The target was a regulatory protein from Hyphomicrobium.

Target sequence: MALVLVAFAAVLPAVAGERSTDVELIMVDDPACRFCQKWNEAVGKGYAKSPEGAAAPLKRVPRGAPELQGLAPVIYTPTFIVMDGGGEVGRISGYSGPSYFYSDLRDILARAGHLRGS

Starting nanobody, numbered sequentially along the chain: QVQLAETGGGLVQPGGARTLSCAASESISDFEAVGWYRQAPGKPRELVAEILRNGGINYGDSLKGRFTISRDNAANTVNLQMNNLAPEDTALYYCNAMVIRRNVIYTYWGQGTQVTVSS

Predicted complex (target, then binder):
């Protein structure tokens, strides 16, 4: 009676790493908002291809949207809210140009463990 | 970077009381808001209580005056006194802090402490 030891090379599933699919950027948007239009022109067209956009995909919502329930009130448009696994980790009230937007967003994402900071 | 550490969770009988404490790595007097949230399984995270920099206090709608939040600047803690606990209060309780820099709000979470009210 021969005992055959078969070494199985187990293909381990990839270690669950960063939870980028649970991270999103909510833009509280208003069609009549001039600064929302300025963001769209300067940032919006390229956002999805940026490192920040890959880490935190954009979701646009109006004031009063269900996605905002339970969060701190939104006073200004645009307001950008970074959500991580159901919890807000930061927000940017208003828009002061692409340099401040990306710098602030990178900092929020880095503090939440989703993007290297500046 | 703000670190928040919760203590005081555990098993409690219905009608009982419990105090949760949150220790912060930075002065809590500098936070724009500091307080407590909770999350029951399968439910969204909800506000329990918060203290604003101006001293204002907000409580979640469902608490009916059973919970009291306070801060102790000397100990650098934010405490939640919970009274008359019921099974619906079973949840993971999170310490939360908000810091404002210009037009940006940074939100920090603790790891959470479990409170379980036996039925």

All structures and binding outcomes described here came from computation, and none was measured in an experiment.

The first trial, V to H at position 104 in the binder's CDR3, was predicted to impair binding relative to the starting design, which remained the reference. Valine had packed against target I92, D104 and I108, whereas histidine gave no reliable pose. A larger, more polar ring probably fitted this partly hydrophobic site poorly.

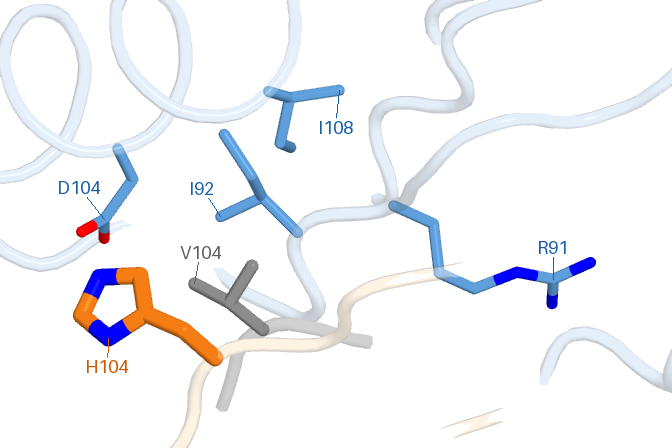
V to H at position 104, overlaid on the earlier pose near target R91, I92, D104 and I108, with the old side chain gray, the new one orange and target residues blue. Only one of the repeated predictions is pictured each time, with dashes for its possible hydrogen bonds; the text counts only contacts that most of the models share.

Trial 2 paired N to R at position 58 in CDR2 with R to K at position 101 in CDR3, and was predicted to improve binding. Position 58 made no lasting target contact in either form. Binder R101 had formed a salt bridge with target D107, while lysine lay near the like-charged target R111. These contacts did not explain the gain, but both edits entered the reference.

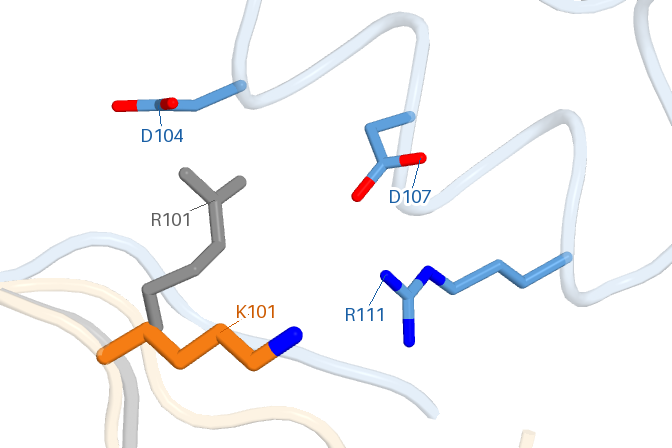
R to K at position 101, with target D104, D107 and R111.

In trial 3, R to I at position 58 and R to T at position 102 in CDR3 were expected to hurt greatly, and were discarded. Binder R102 had packed against target Y100 and formed a salt bridge with target D104; the variant could not be placed with confidence. Since position 58 lacked stable contacts, losing the long, positive side chain at 102 was the likelier cause.

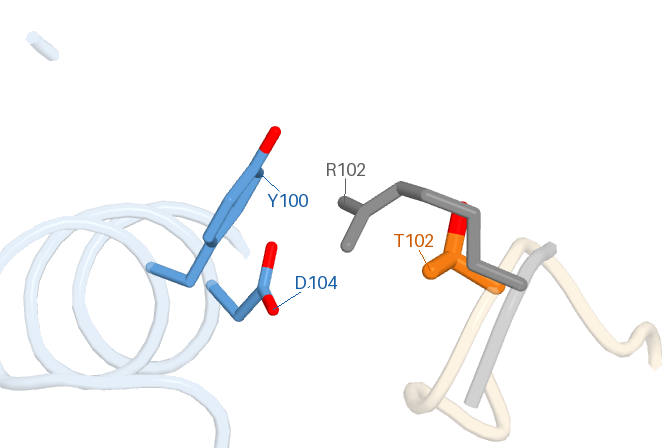
R to T at position 102, overlaid on the earlier pose beside target Y100 and D104.

I to T at position 105 in CDR3, the edit in trial 4, was predicted to improve binding and was retained. Threonine kept the backbone hydrogen bond to target R91, although isoleucine's packing against that residue disappeared. Both side chains branch at the beta carbon and suit an extended strand, but the smaller, polar threonine may have sat more comfortably beside a charged neighbor.

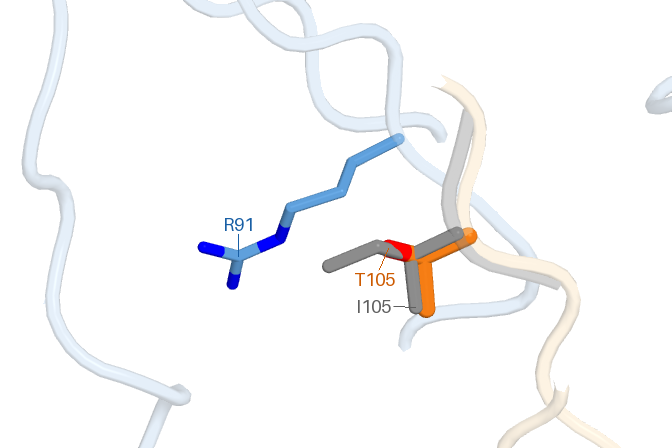
I to T at position 105, next to target R91.

Trial 5 changed M to R at position 98 in CDR3 and was expected to help. Methionine had made no consistent target contact, whereas arginine packed against A72 in a target loop. Its long side chain may have extended the interface, and the variant became the reference.

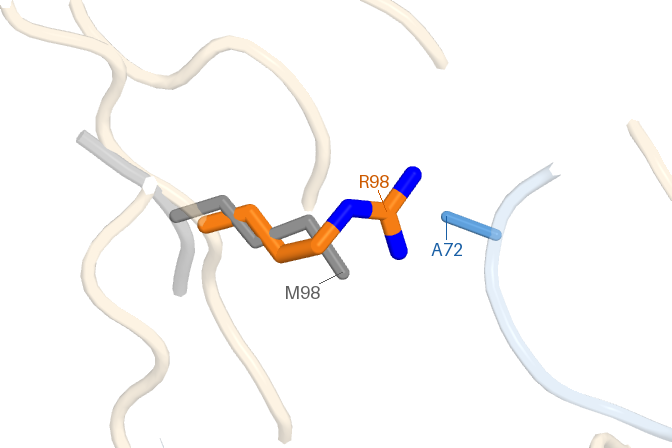
M to R at position 98, with target A72.

Trial 6, T to I at position 105, was predicted to impair binding. Both residues hydrogen-bonded through the backbone to target R91 and, in these models, both packed against it. With isoleucine, binder R98 also lost touch with target A72. Threonine stayed, having now been favored over isoleucine in two backgrounds.

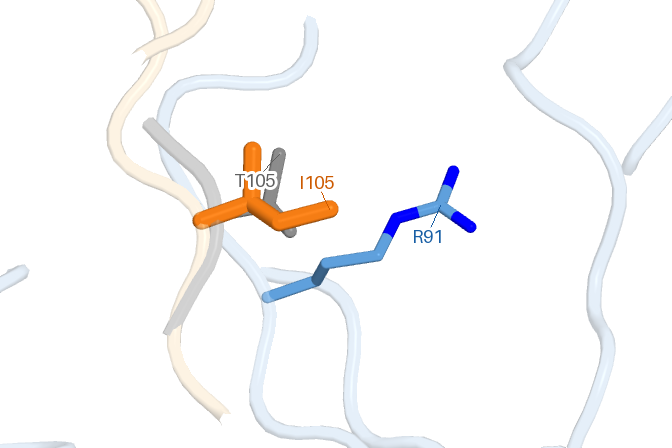
T to I at position 105, beside target R91.

Two CDR3 edits, Y to V at position 106 and Y to T at position 108, were expected to hurt severely in trial 7. Binder Y106 had hydrogen-bonded to target D107 and packed against target D107, I108 and R111, while binder Y108 had hydrogen-bonded to that same arginine. No dependable pose remained, perhaps because the short replacements could not reach the target helix. Both tyrosines were kept.

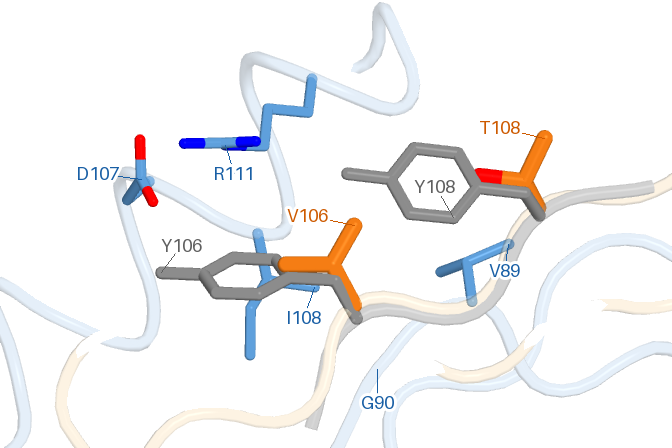
Y to V at position 106 and Y to T at position 108, overlaid on the earlier pose near target D107, I108 and R111.

In trial 8, T to D at position 105 was predicted to impair binding and was rejected. A negative charge beside target R91 might have seemed attractive, yet aspartate formed no salt bridge. It only preserved the backbone bond and packing, while binder R98 lost target A72. Aspartate's low preference for strands may have contributed.

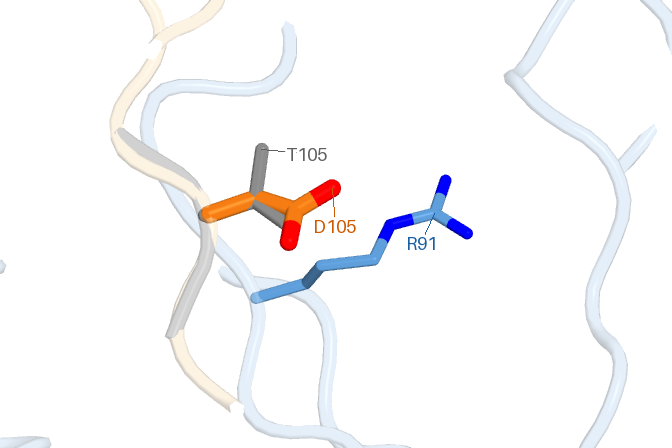
T to D at position 105, alongside target R91.

Trial 9 combined V to N at position 104 with T to W at position 107 in CDR3, and was expected to hurt badly. Binder V104 had rested against target D104 and I108. Binder T107 had packed against target E88 and V89, bonding to the latter's backbone. The variant had no credible pose and was dropped; either asparagine's polarity or tryptophan's bulk could have been responsible.

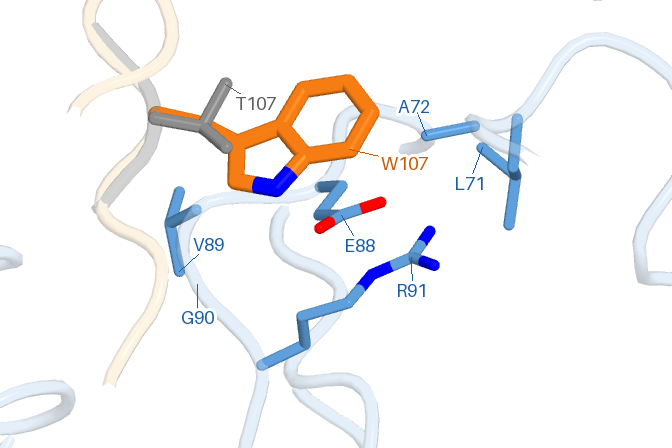
T to W at position 107, overlaid on the earlier pose near target E88, V89, G90 and R91.

R to Y at position 102 and Y to F at position 106, in trial 10, were predicted to impair binding sharply. Binder R102 only grazed target D104 in this reference, and tyrosine found no stable partner. Binder F106 still packed against target D107 and R111, but lost the hydrogen bond and the contact with target I108. The pose moved, separating binder R98 from target A72, and neither edit was kept.

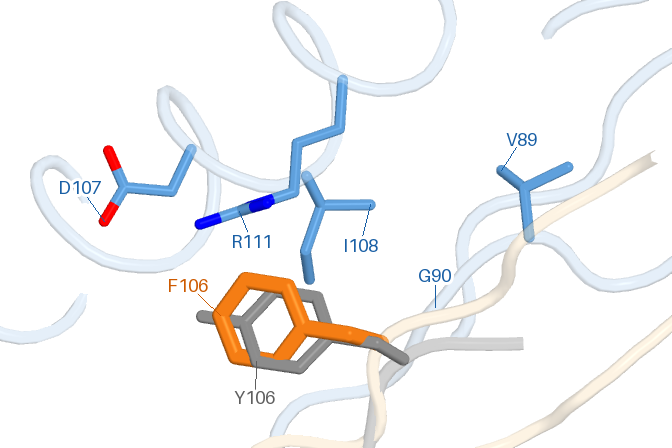
Y to F at position 106, with target D107, I108 and R111.

Trial 11, T to K at position 105 with T to Y at position 107, was expected to hurt greatly. In a shifted pose, binder K105 made backbone bonds to target V89 and R91, formed a salt bridge with target D107 and packed against target I108 and R111. Binder Y107 left target E88 and V89, bonding instead to the backbone of target R91 and S93 and contacting target I92, D104, D107 and I108. Binder R98 lost target A72. The many new contacts apparently did not compensate for rearranging the strand pairing, and the reference stood.

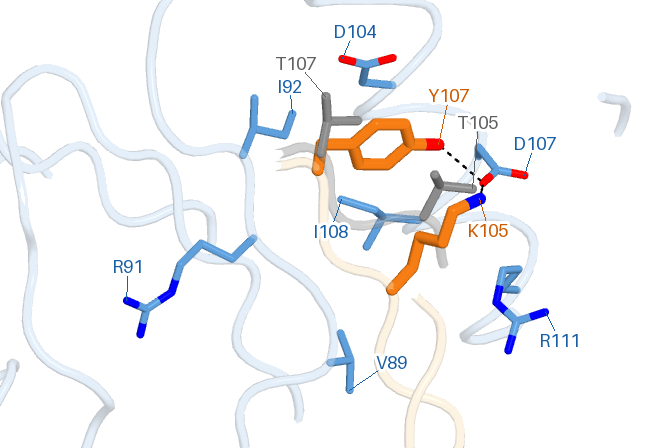
T to K at position 105 and T to Y at position 107, with the old binder overlaid on the new pose near target V89, R91, D107 and I108.

V to I at position 34 in CDR1 was predicted to leave binding essentially unchanged in trial 12. Neither residue engaged the target consistently, so the extra carbon probably mattered little. Valine was retained.

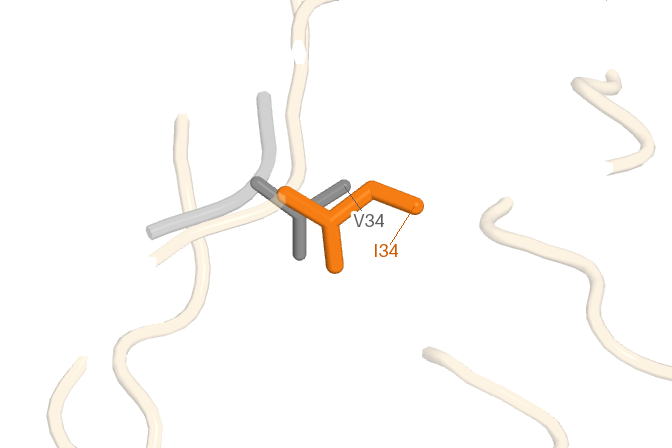
V to I at position 34, with no target residue near enough to draw.

For trial 13, V to Y at position 104, the prediction was greatly impaired binding. Valine's packing against target D104 and I108 gave way to an uncertain pose, and the edit was discarded. As with histidine, a ring seemed too large for this site.

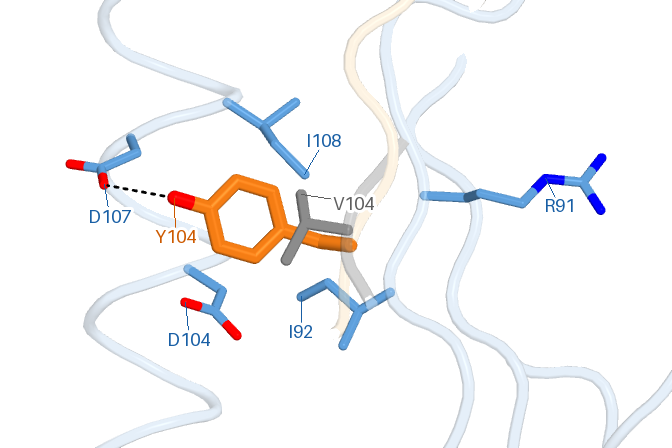
V to Y at position 104, among target R91, I92, D104, D107 and I108.

Trial 14 joined N to D at position 54 in CDR2 with T to V at position 107, and was expected neither to help nor to hurt. Position 54 remained without a steady partner. Valine, similar in shape to threonine, preserved the packing against target E88 and V89 and the backbone bond to V89, suggesting that the hydroxyl was dispensable. Binder R98 lost target A72 at no evident cost. The reference did not change.

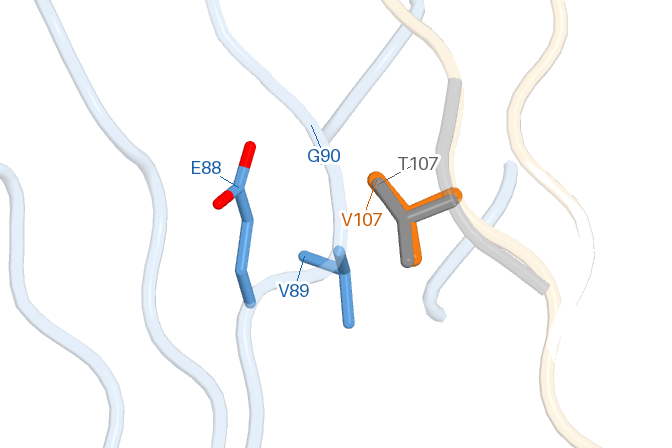
T to V at position 107, with target E88, V89 and G90.

In trial 15, N to T at position 103 in CDR3 and Y to R at position 106 were predicted to impair binding. Threonine kept the backbone pairing with target S93 but lost asparagine's additional hydrogen bond to that residue's backbone. Binder R106 gained a salt bridge with target D107, but lost target I108 and packed against the like-charged target R111. Either drawback could have mattered, and both edits were rejected.

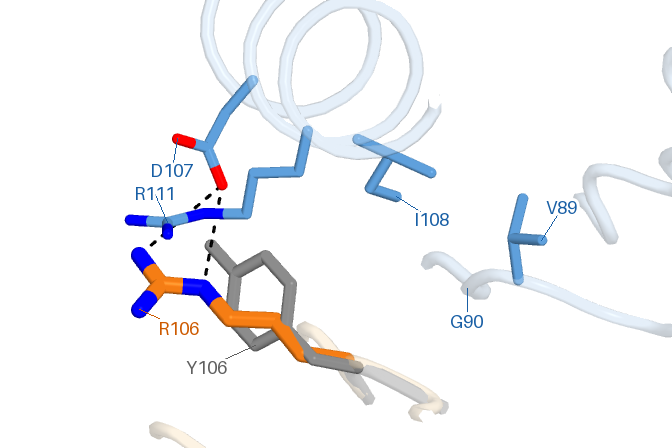
Y to R at position 106, near target D107, I108 and R111.

Trial 16 made the edit Y to F at position 106 alone, with little predicted effect on binding, and it was not adopted. Phenylalanine maintained the packing against target D107, I108 and R111, so tyrosine's hydrogen bond appeared unnecessary. This pointed to the edit at position 102, alone or in combination, as the problem in trial 10.

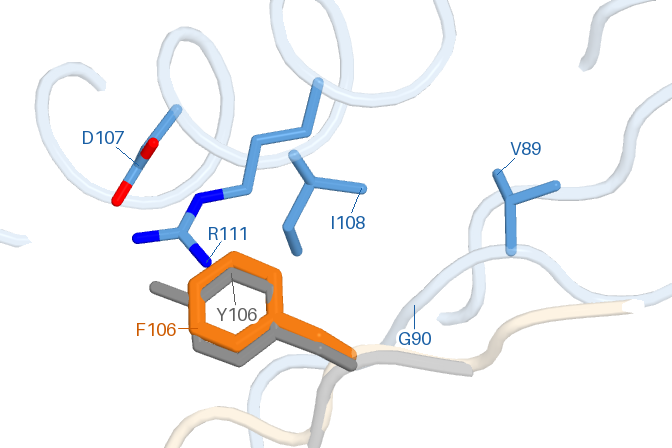
Y to F at position 106, beside target D107, I108 and R111.

V to R at position 104 was expected to hurt greatly in trial 17. Arginine formed a salt bridge with target D104, but valine's contact with target I108 vanished, the pose shifted, and binder N103 lost its additional bond to target S93. A compact hydrophobic fit seemed more valuable here than charge pairing, and valine stayed.

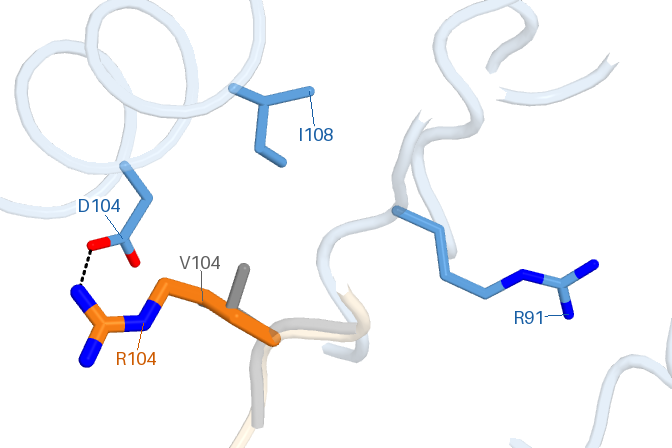
V to R at position 104, with target R91, D104 and I108.

Trial 18 combined F to L at position 31 in CDR1 with Y to Q at position 106, and was predicted to improve binding. Position 31 had no persistent target contact before or after. Glutamine gave up tyrosine's contacts with target D107 but packed against target I108 and R111 and hydrogen-bonded to the latter, plausibly because its neutral amide could accept a bond from arginine. Binder N103 gained packing against target S93, while binder R98 lost target A72. Both edits entered the reference, their separate contributions unknown.

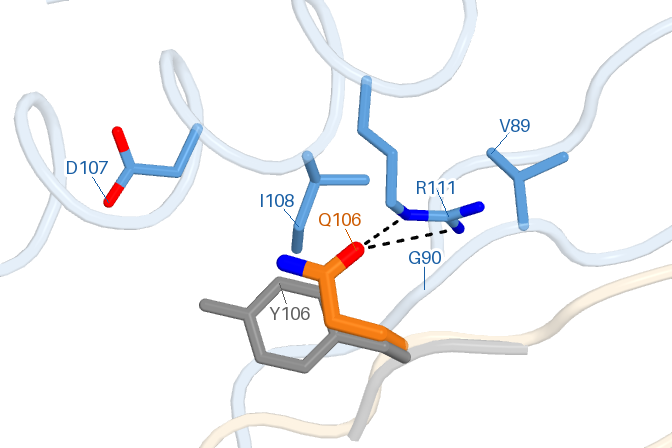
Y to Q at position 106, near target D107, I108 and R111.

N to T at position 103 and Y to F at position 108 were expected to hurt in trial 19, and were dropped. Either aromatic residue at 108 packed against target R111. Threonine retained only the backbone pairing with target S93, losing asparagine's extra bond and packing, and binder Q106 lost target I108. Together with trial 15, this suggested a preference for asparagine, although that edit was never tested alone.

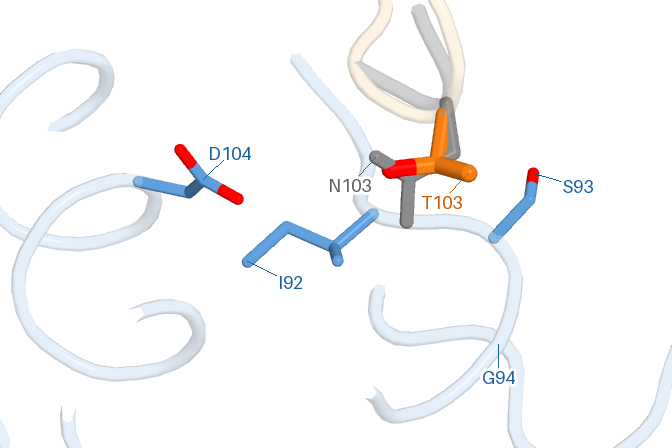
N to T at position 103, with target I92, S93, G94 and D104.

The best design overall came from trial 18. It carried L31, R58, R98, K101, T105 and Q106, and was predicted to bind far better than the start, with a confidently modelled interface.

Final sequence: QVQLAETGGGLVQPGGARTLSCAASESISDLEAVGWYRQAPGKPRELVAEILRNGGIRYGDSLKGRFTISRDNAANTVNLQMNNLAPEDTALYYCNARVIKRNVTQTYWGQGTQVTVSS

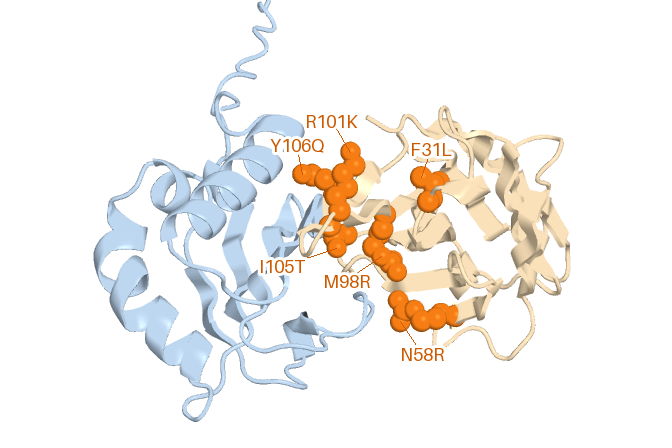
The final complex, with the target pale blue, the binder pale orange and side chains that differ from the start shown as orange spheres.

The predictions favored a CDR3 that paired with the target's strand, with binder positions 103, 105 and 107 bonding to the backbones of target S93, R91 and V89. The preferred side chains were asparagine at 103, threonine at 105, and a small branched residue, threonine or valine, at 107. Binder framework residue W109 continued the contact at target G87 and E88.

Against the target helix, the models favored arginine at binder position 102 to pair with target D104, and compact, hydrophobic valine at 104 to meet target I108. Position 106 suited a neutral side chain long enough to reach target I108 and R111, with glutamine in the best design and tyrosine or phenylalanine also tolerated. Binder Y108 and Q1 packed against target R111 as well. Arginine at binder position 98 was favored, although its contact with target A72 did not persist.

The predictions argued against larger or polar residues at binder position 104 and against isoleucine or aspartate at 105. From paired edits, they also cautioned against replacing binder R102, adding bulk at 107, or shortening 106 and 108 together. New salt bridges offered no predicted benefit when they came with a displaced pose or lost packing.